# Ranking nanobody variants against ribonuclease VapC

Target, the bacterial ribonuclease VapC: MALVYEAQPRHRAVAQWKSRIDDTLALCRVTQMSLLRLLTNRAVMGDDVLTRAVAWNVLDRLTSDRQITWSPEPAGLEPLWRSFSARDEPSHKLWTDDYLAAFALAAGMSFATLDRRIAARYPAVAVLTLT

Starting nanobody binder, numbered sequentially along its chain: EVQVVESGGGLVQPGGSLRLSCAASGFSPSYEIIFIGWYRQAPGNQHERVAIISIGGGTNYPDSVKGRFTISRDNAKNTGYLQMNSLKSEDTAVYYCATGLLDSKNYASEYWGQGTQVTVSS

Modelled complex:
């Protein structure tokens, strides 16, 4: 099972993950909110920006797919998240990455990402880097 | 002091099997193992993650080993196992175990072993 997250502006990024990952794909609440925010942000989507109602239709279609599942927060998440994030640096951009890396590790999932830096940052996490 | 020690490596022919063990010790019974993971590195190659088992029993494998490798754990012995079947020359590497431990104050730490050599050679 692979936890999927899109942090960068790409249309149909989830469709790419479905076609490129031969496994069950997991969403959590954080990744759902991130997807909905991305799809409705004109600065990111330009002319392809969706209304909030249409963005929900996209999410509904994703979760109706047998390859897509929703996962609740696993046991052990918060301690792992704290261990990744309680660092002596003021980085506002790493909170979500730390959370999702901890989620994947605590749940025994892969963490699928387009960001090549994730694997090096979390050596214990099974990372699938998509190009 | 927490220690993680791998064992069970060795020389095996292609198609053969090995079972690696990862023994964690040096911590009180109030500690809890959150995950056990197996990793490998061959000379000139990047560190590769080959198996993880979480406290909830979830397991994960990359495509390169899926169906051939099986991770398991024995909580009574604080020991993880990696059963490696249908071994190929490309499985030749040093295999490392990592364990995530939750202490009595609910803080998590990762501990790594020194590694065990697996050589698959015809």
């Amino acid at each position: 099972m692979a936890l999927v997250y899109e942090a960068q502006p790409r249309h149909r990024a989830v469709a790419q993950w479905k076609s490129r990952i031969d496994d069950t794909l997991a969403l959590c609440r954080v990744t759902q909110m991130s997807l909905l925010r991305l799809l409705t942000n004109r600065a990111v989507m330009g002319d392809d920006v969706l209304t909030r109602a249409v963005a929900w239709n996209v999410l509904d279609r994703l979760t109706s797919d047998r390859q897509i599942t929703w996962s609740p927060e696993p046991a052990g998440l918060e301690p792992l998240w704290r261990s990744f994030s309680a660092r002596d640096e003021p980085s506002h951009k790493l909170w979500t990455d730390d959370y999702l890396a901890a989620f994947a590790l605590a749940a025994g999932m892969s963490f699928a990402t387009l960001d090549r830096r994730i694997a090096a940052r979390y050596p214990a996490v099974a990372v699938l880097t998509l190009t | 002091e927490v220690q993680v020690v791998e064992s069970g490596g060795g020389l095996v022919q292609p198609g053969g099997s090995l079972r690696l063990s990862c023994a964690a010790s040096g911590f009180s019974p109030s500690y809890e193992i959150i995950f056990i993971g197996w990793y490998r590195q061959a000379p000139g190659n990047q560190h590769e993650r080959v198996a993880i088992i979480s406290i909830g029993g979830g397991t994960n494998y990359p495509d390169s080993v899926k169906g051939r490798f099986t991770i398991s754990r024995d909580n009574a012995k604080n020991t993880g196992y990696l059963q490696m079947n249908s071994l190929k020359s490309e499985d030749t590497a040093v295999y490392y175990c990592a364990t995530g431990l939750l202490d009595s104050k609910n803080y998590a730490s990762e501990y790594w072993g020194q590694g065990t050599q697996v050589t698959v050679s015809s």

All structures and binding changes described here were computed, not measured in a laboratory.

## Design 1: Ser54Leu

Variant Ser54Leu was predicted to be affinity-lowering. In the starting binder, Ser54 of CDR2 hydrogen-bonded to the backbone of target Ala106 and rested against target Ala107. With leucine there, the binder could not be placed reliably. Leucine has no hydroxyl to make that bond and may have been too bulky so near the target backbone. The starting binder remained the template, the best design so far.

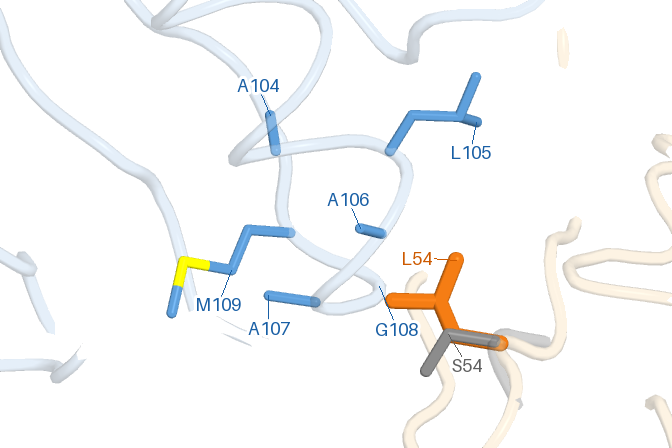
Ser54Leu laid onto the earlier pose near target Ala106 and Ala107, with the old side chain gray, the new one orange and target residues blue. Each close-up shows one of several predicted models, with close polar atoms joined by dashes; a bond that most other predictions lack is treated as absent in the text.

## Design 2: Asn106Gly and Ala108Gly

Relative to the template, Asn106Gly with Ala108Gly did not appreciably alter the predicted association with the target. In CDR3, Asn106 had grazed target Pro79, while Ala108 had packed against target Pro79 and Leu80. The glycines made only light contacts around target Ser83, and the binder shifted. Binder Tyr39 lost its hold on target Ala124, but CDR2 gained packing on target Gly76, Leu105 and Ala124, so gains may have offset losses. Neither substitution was kept.

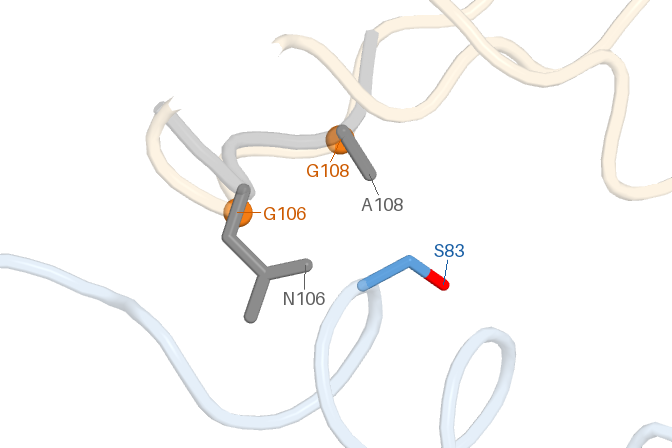
Asn106Gly and Ala108Gly near target Ser83, with the old binder laid onto the new pose.

## Design 3: Ile55Leu

The predicted outcome of Ile55Leu was a more stable complex with the target. This CDR2 residue only brushed target Ala75, both before and after, and binder Asn60 lost a hydrogen bond to target Ser110. The contacts therefore did not explain the gain. Ile55Leu was carried into the template.

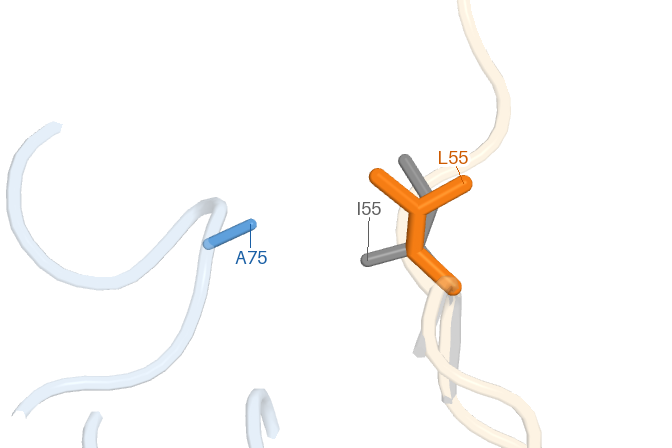
Ile55Leu beside target Ala75.

## Design 4: Phe35Trp

Phe35Trp, when placed in the template, shifted predicted binding very unfavorably. Phe35 of CDR1 had nestled against a hydrophobic patch formed by target Leu80, Leu105 and Ala124, and the variant had no dependable binding arrangement. Tryptophan is also aromatic, but its larger double ring probably did not fit the space. The template kept Phe35.

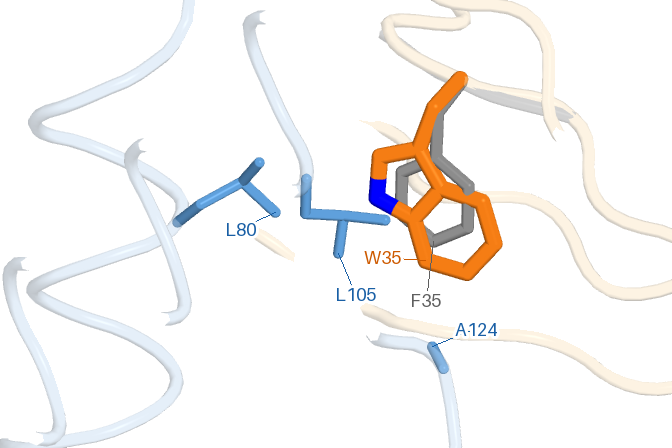
Phe35Trp laid onto the earlier pose, with target Leu80, Leu105 and Ala124.

## Design 5: Asn106Leu

Applied to the template, Asn106Leu was predicted to strongly disfavor binding. Binder Asn106 had made only a glancing contact with target Pro79, yet with leucine the binder's position became uncertain. So slight a contact could not account for the loss. Asparagine and glycine both adopt backbone turns that are awkward for leucine, so an effect on the shape of CDR3 was one possibility. The substitution was dropped.

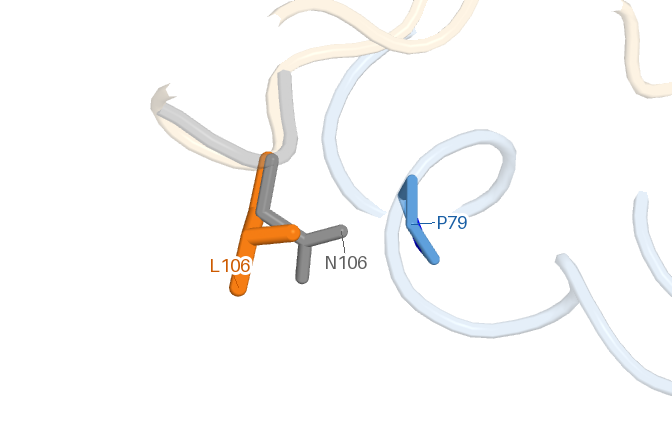
Asn106Leu beside target Pro79.

## Design 6: Asn60Ile

Variant Asn60Ile was predicted to be roughly affinity-preserving. Asn60 of CDR2 had lain against target Met109 and Ser110. Isoleucine kept those contacts and also reached target Gly108 and Ala126. The site thus appeared to accept a hydrophobic side chain, although the wider contact brought no evident benefit. The template was unchanged.

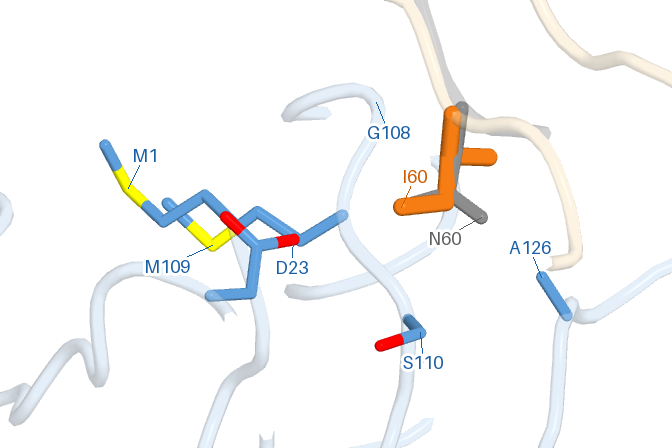
Asn60Ile among target residues including Gly108, Met109, Ser110 and Ala126.

## Design 7: Tyr107Gln

Relative to the template, Tyr107Gln strengthened the predicted association with the target. Tyr107 of CDR3 had leaned on target Arg82, whereas glutamine made no lasting contact.

The new contacts arose in the binder's framework. There, His47 gained packing on target Pro123, and Arg49 exchanged hydrogen bonds to the backbone of target Ala119, Tyr122 and Pro123 for bonds to the backbone of target Met109 and Ala124. Removing the bulky ring may have let the framework settle more favorably. Tyr107Gln joined Ile55Leu in the template.

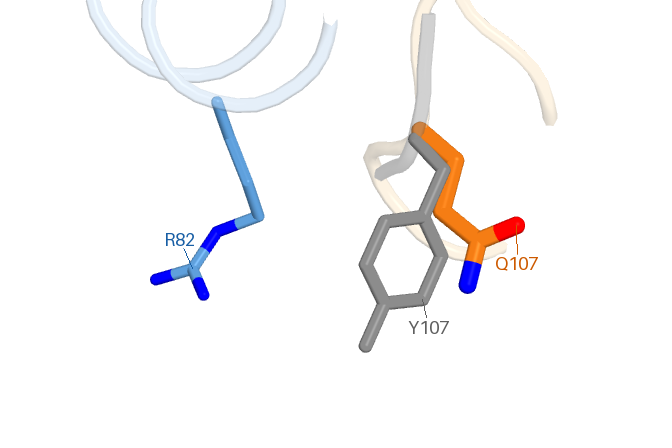
Tyr107Gln beside target Arg82.

## Design 8: Phe35Asp

The computed outcome of Phe35Asp was a greatly destabilized complex. Where binder Phe35 had covered target Leu80, Leu105 and Ala124, the variant yielded no trustworthy pose. Aspartate is short and charged, so it would probably leave this patch unfilled and be costly to shield from water. Together with the tryptophan result, this suggested that both size and hydrophobicity mattered here. Phe35 stayed.

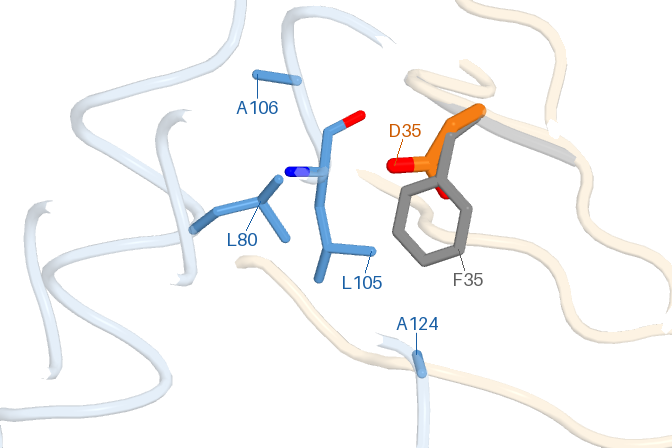
Phe35Asp laid onto the earlier pose, with target Leu80, Leu105, Ala106 and Ala124.

## Design 9: Asn60Gln and Ala108Gly

Asn60Gln and Ala108Gly, when placed together in the template, shifted modelled binding sharply for the worse. In this template, binder Asn60 had hydrogen-bonded to target Ser110 and the backbone of target Met1, while binder Ala108 had sat against target Pro79 and Leu80. The variant's placement was unresolved.

The longer glutamine may have misaligned the hydrogen bonds, and glycine removed a packing methyl group. Neither substitution was tested alone, so the loss could not be assigned to one of them. Both were discarded.

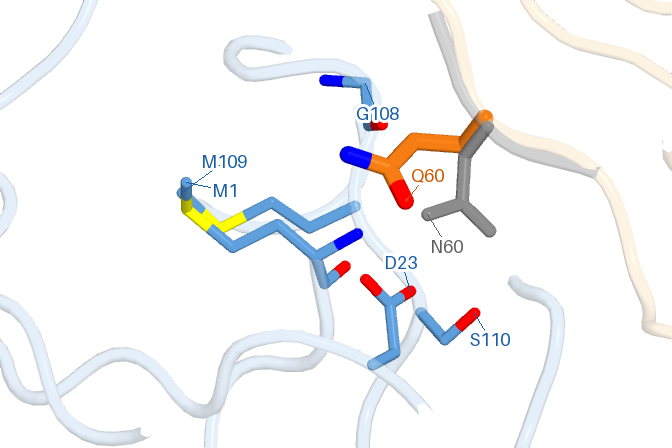
Asn60Gln laid onto the earlier pose, near target Met1, Gly108, Met109 and Ser110.

## Design 10: Ser54Thr and Gly56Asp

Applied to the template, Ser54Thr with Gly56Asp was predicted to favor binding. In CDR2, Thr54 kept the serine's packing on target Ala107, and Asp56 lightly touched target Ala75, where glycine had made no consistent contact. Binder Asn60 traded its hydrogen bond to the backbone of target Met1 for one to that of target Gly108. Meanwhile, binder Phe35 and Ile52 lost packing on target Leu80 and Leu105, respectively.

Both new residues are polar and less flexible than those they replaced, so they may have steadied the loop. The credit belonged to the pair, and both entered the template.

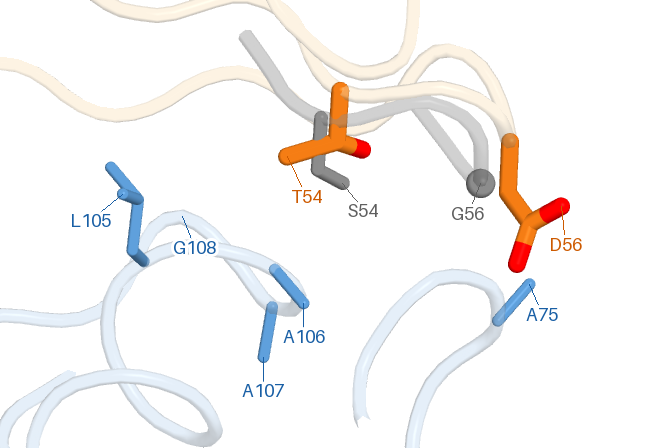
Ser54Thr and Gly56Asp with target Ala75 and Leu105 through Gly108.

## Design 11: Phe35Tyr and Ala108Gly

The variant combining Phe35Tyr and Ala108Gly was predicted to be strongly affinity-lowering. Binder Tyr35 kept the contacts with target Leu105 and Ala124 and added target Leu80. Binder Gly108 left target Pro79 and Leu80, and its backbone hydrogen-bonded to target Ala86 and Arg87 instead.

The binder moved, and its Arg49 lost the bonds to the backbone of target Met109 and Ala124. The new contacts apparently did not make up for that displacement, which could have stemmed from either substitution or both. Neither was retained.

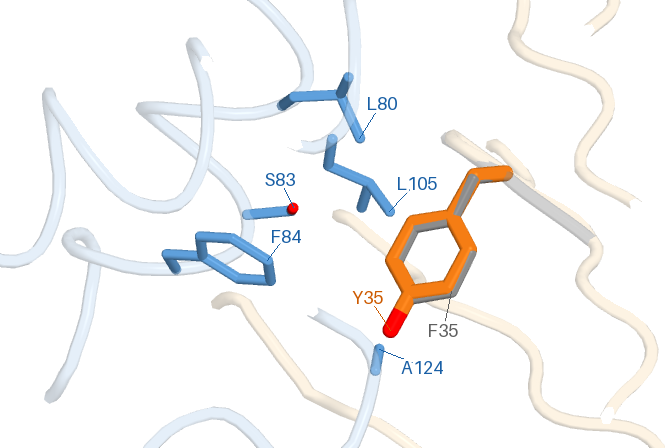
Phe35Tyr near target Leu80, Leu105 and Ala124, with the old binder laid onto the new pose.

## Design 12: Asp56Tyr

Relative to the template, Asp56Tyr greatly weakened the predicted association with the target. Binder Asp56 had only skimmed target Ala75, but the tyrosine variant found no well-defined position on the target. Losing that contact seemed too little to explain the result, and the large ring may instead have crowded the interface or distorted CDR2. Asp56 was kept.

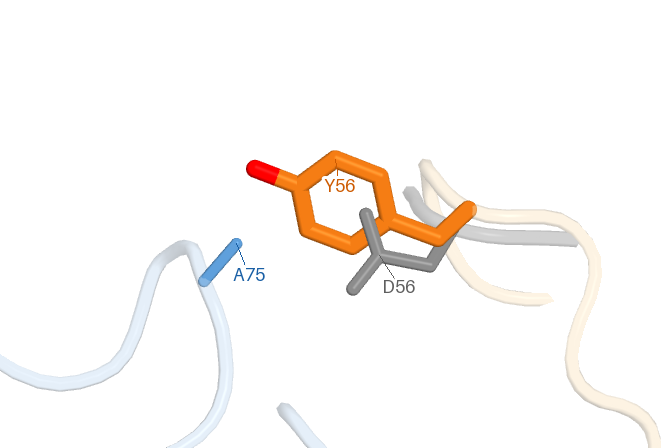
Asp56Tyr laid onto the earlier pose, beside target Ala75.

## Design 13: Asp56Leu

The modelled outcome of Asp56Leu was a less stable complex. Leucine packed against target Ala75 more fully than aspartate had, so closer contact was not enough. Because the loss was smaller than with tyrosine, a reasonable inference was that binder position 56 preferred a small or polar residue and suffered as bulk increased. The template was left as it was.

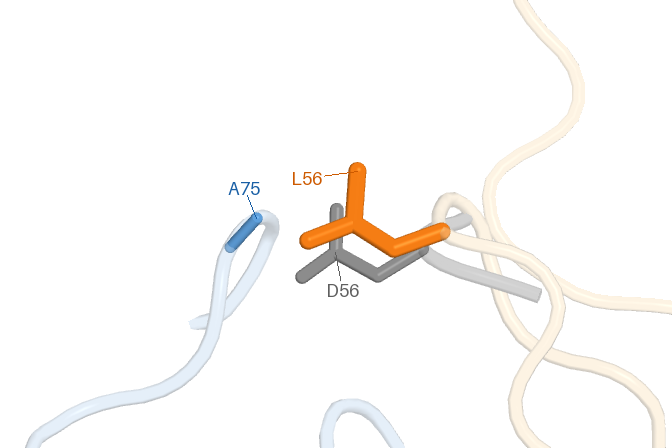
Asp56Leu beside target Ala75.

## Design 14: Leu55Ser

Leu55Ser, when placed in the template, left predicted binding about where it was. Serine gave up the faint contact with target Ala75, and binder Phe35 lost its packing on target Ala124. Hydrophobic contact from position 55 therefore seemed dispensable. The earlier gain from Ile55Leu may have come from removing isoleucine, which branches next to the backbone as neither leucine nor serine does. Leu55 remained.

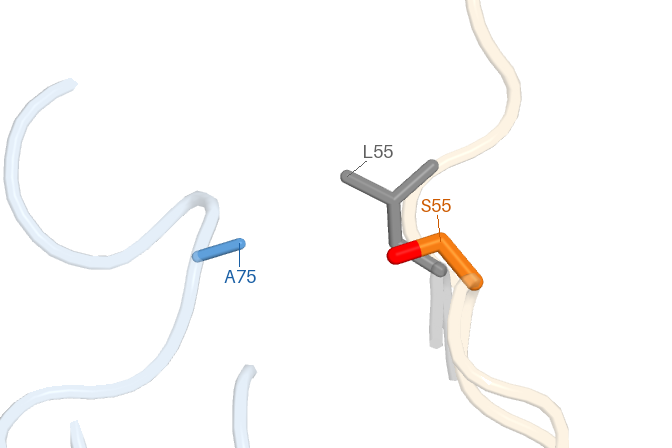
Leu55Ser beside target Ala75.

## Design 15: Ala108Gln

Applied to the template, Ala108Gln was computed to disfavor binding by a wide margin. The methyl group of binder Ala108 had fitted against Pro79 and Leu80 on a target helix, and no credible pose emerged with glutamine. A long polar side chain was probably ill suited to this close, nonpolar contact. The substitution was not adopted.

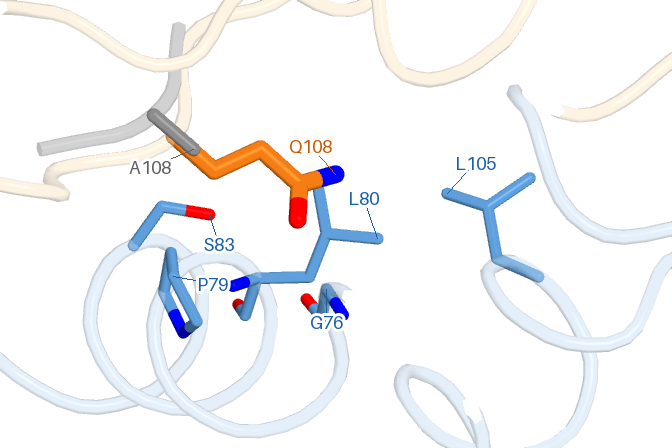
Ala108Gln laid onto the earlier pose, near target Pro79, Leu80 and Ser83.

## The final template: Ser54Thr, Ile55Leu, Gly56Asp and Tyr107Gln

Design 10 was the best overall. It was predicted to bind far better than the starting nanobody, with moderate confidence in the modelled interface.

Final sequence: EVQVVESGGGLVQPGGSLRLSCAASGFSPSYEIIFIGWYRQAPGNQHERVAIITLDGGTNYPDSVKGRFTISRDNAKNTGYLQMNSLKSEDTAVYYCATGLLDSKNQASEYWGQGTQVTVSS

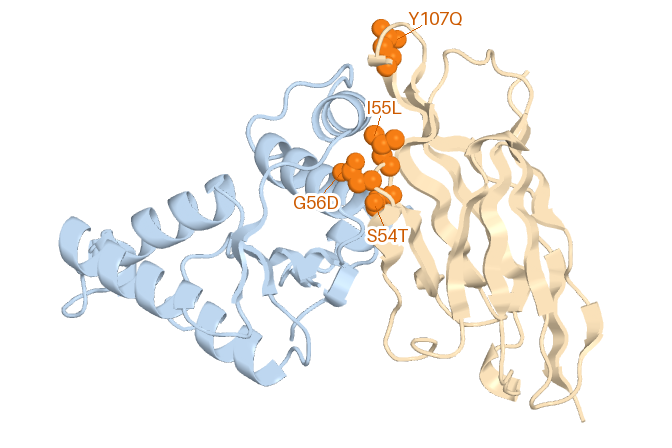
The whole final complex, with the target pale blue, the binder pale orange and the side chains that differ from the start as orange spheres.

## What VapC wanted from a binder

The predictions favored closely fitted nonpolar side chains on the target's hydrophobic surface. Binder Phe35 covered target Leu105 and Ala124, while binder Ala108, joined by Ile34 and Leu102, met the target helix at Pro79 and Leu80. Tryptophan or aspartate at binder position 35 and glutamine at 108 were strongly disfavored. Tyr35 and Gly108 appeared only in paired substitutions, none of which improved on the template.

The favored models also engaged the target's exposed backbone. Binder Tyr39, His47 and Arg49 hydrogen-bonded to it across target Met109, Pro123 and Ala124, with binder Trp112 packed alongside, although these framework positions were never varied. Binder Asn60 bonded to the backbone of target Gly108, but isoleucine did about as well in an earlier template.

Elsewhere in the binder's loops, the predictions favored compact polar residues at 54 and 56, leucine or serine at 55, and glutamine over tyrosine at 107. They argued against leucine at 54, 56 or 106 and tyrosine at 56, where added hydrophobic bulk consistently lowered predicted binding.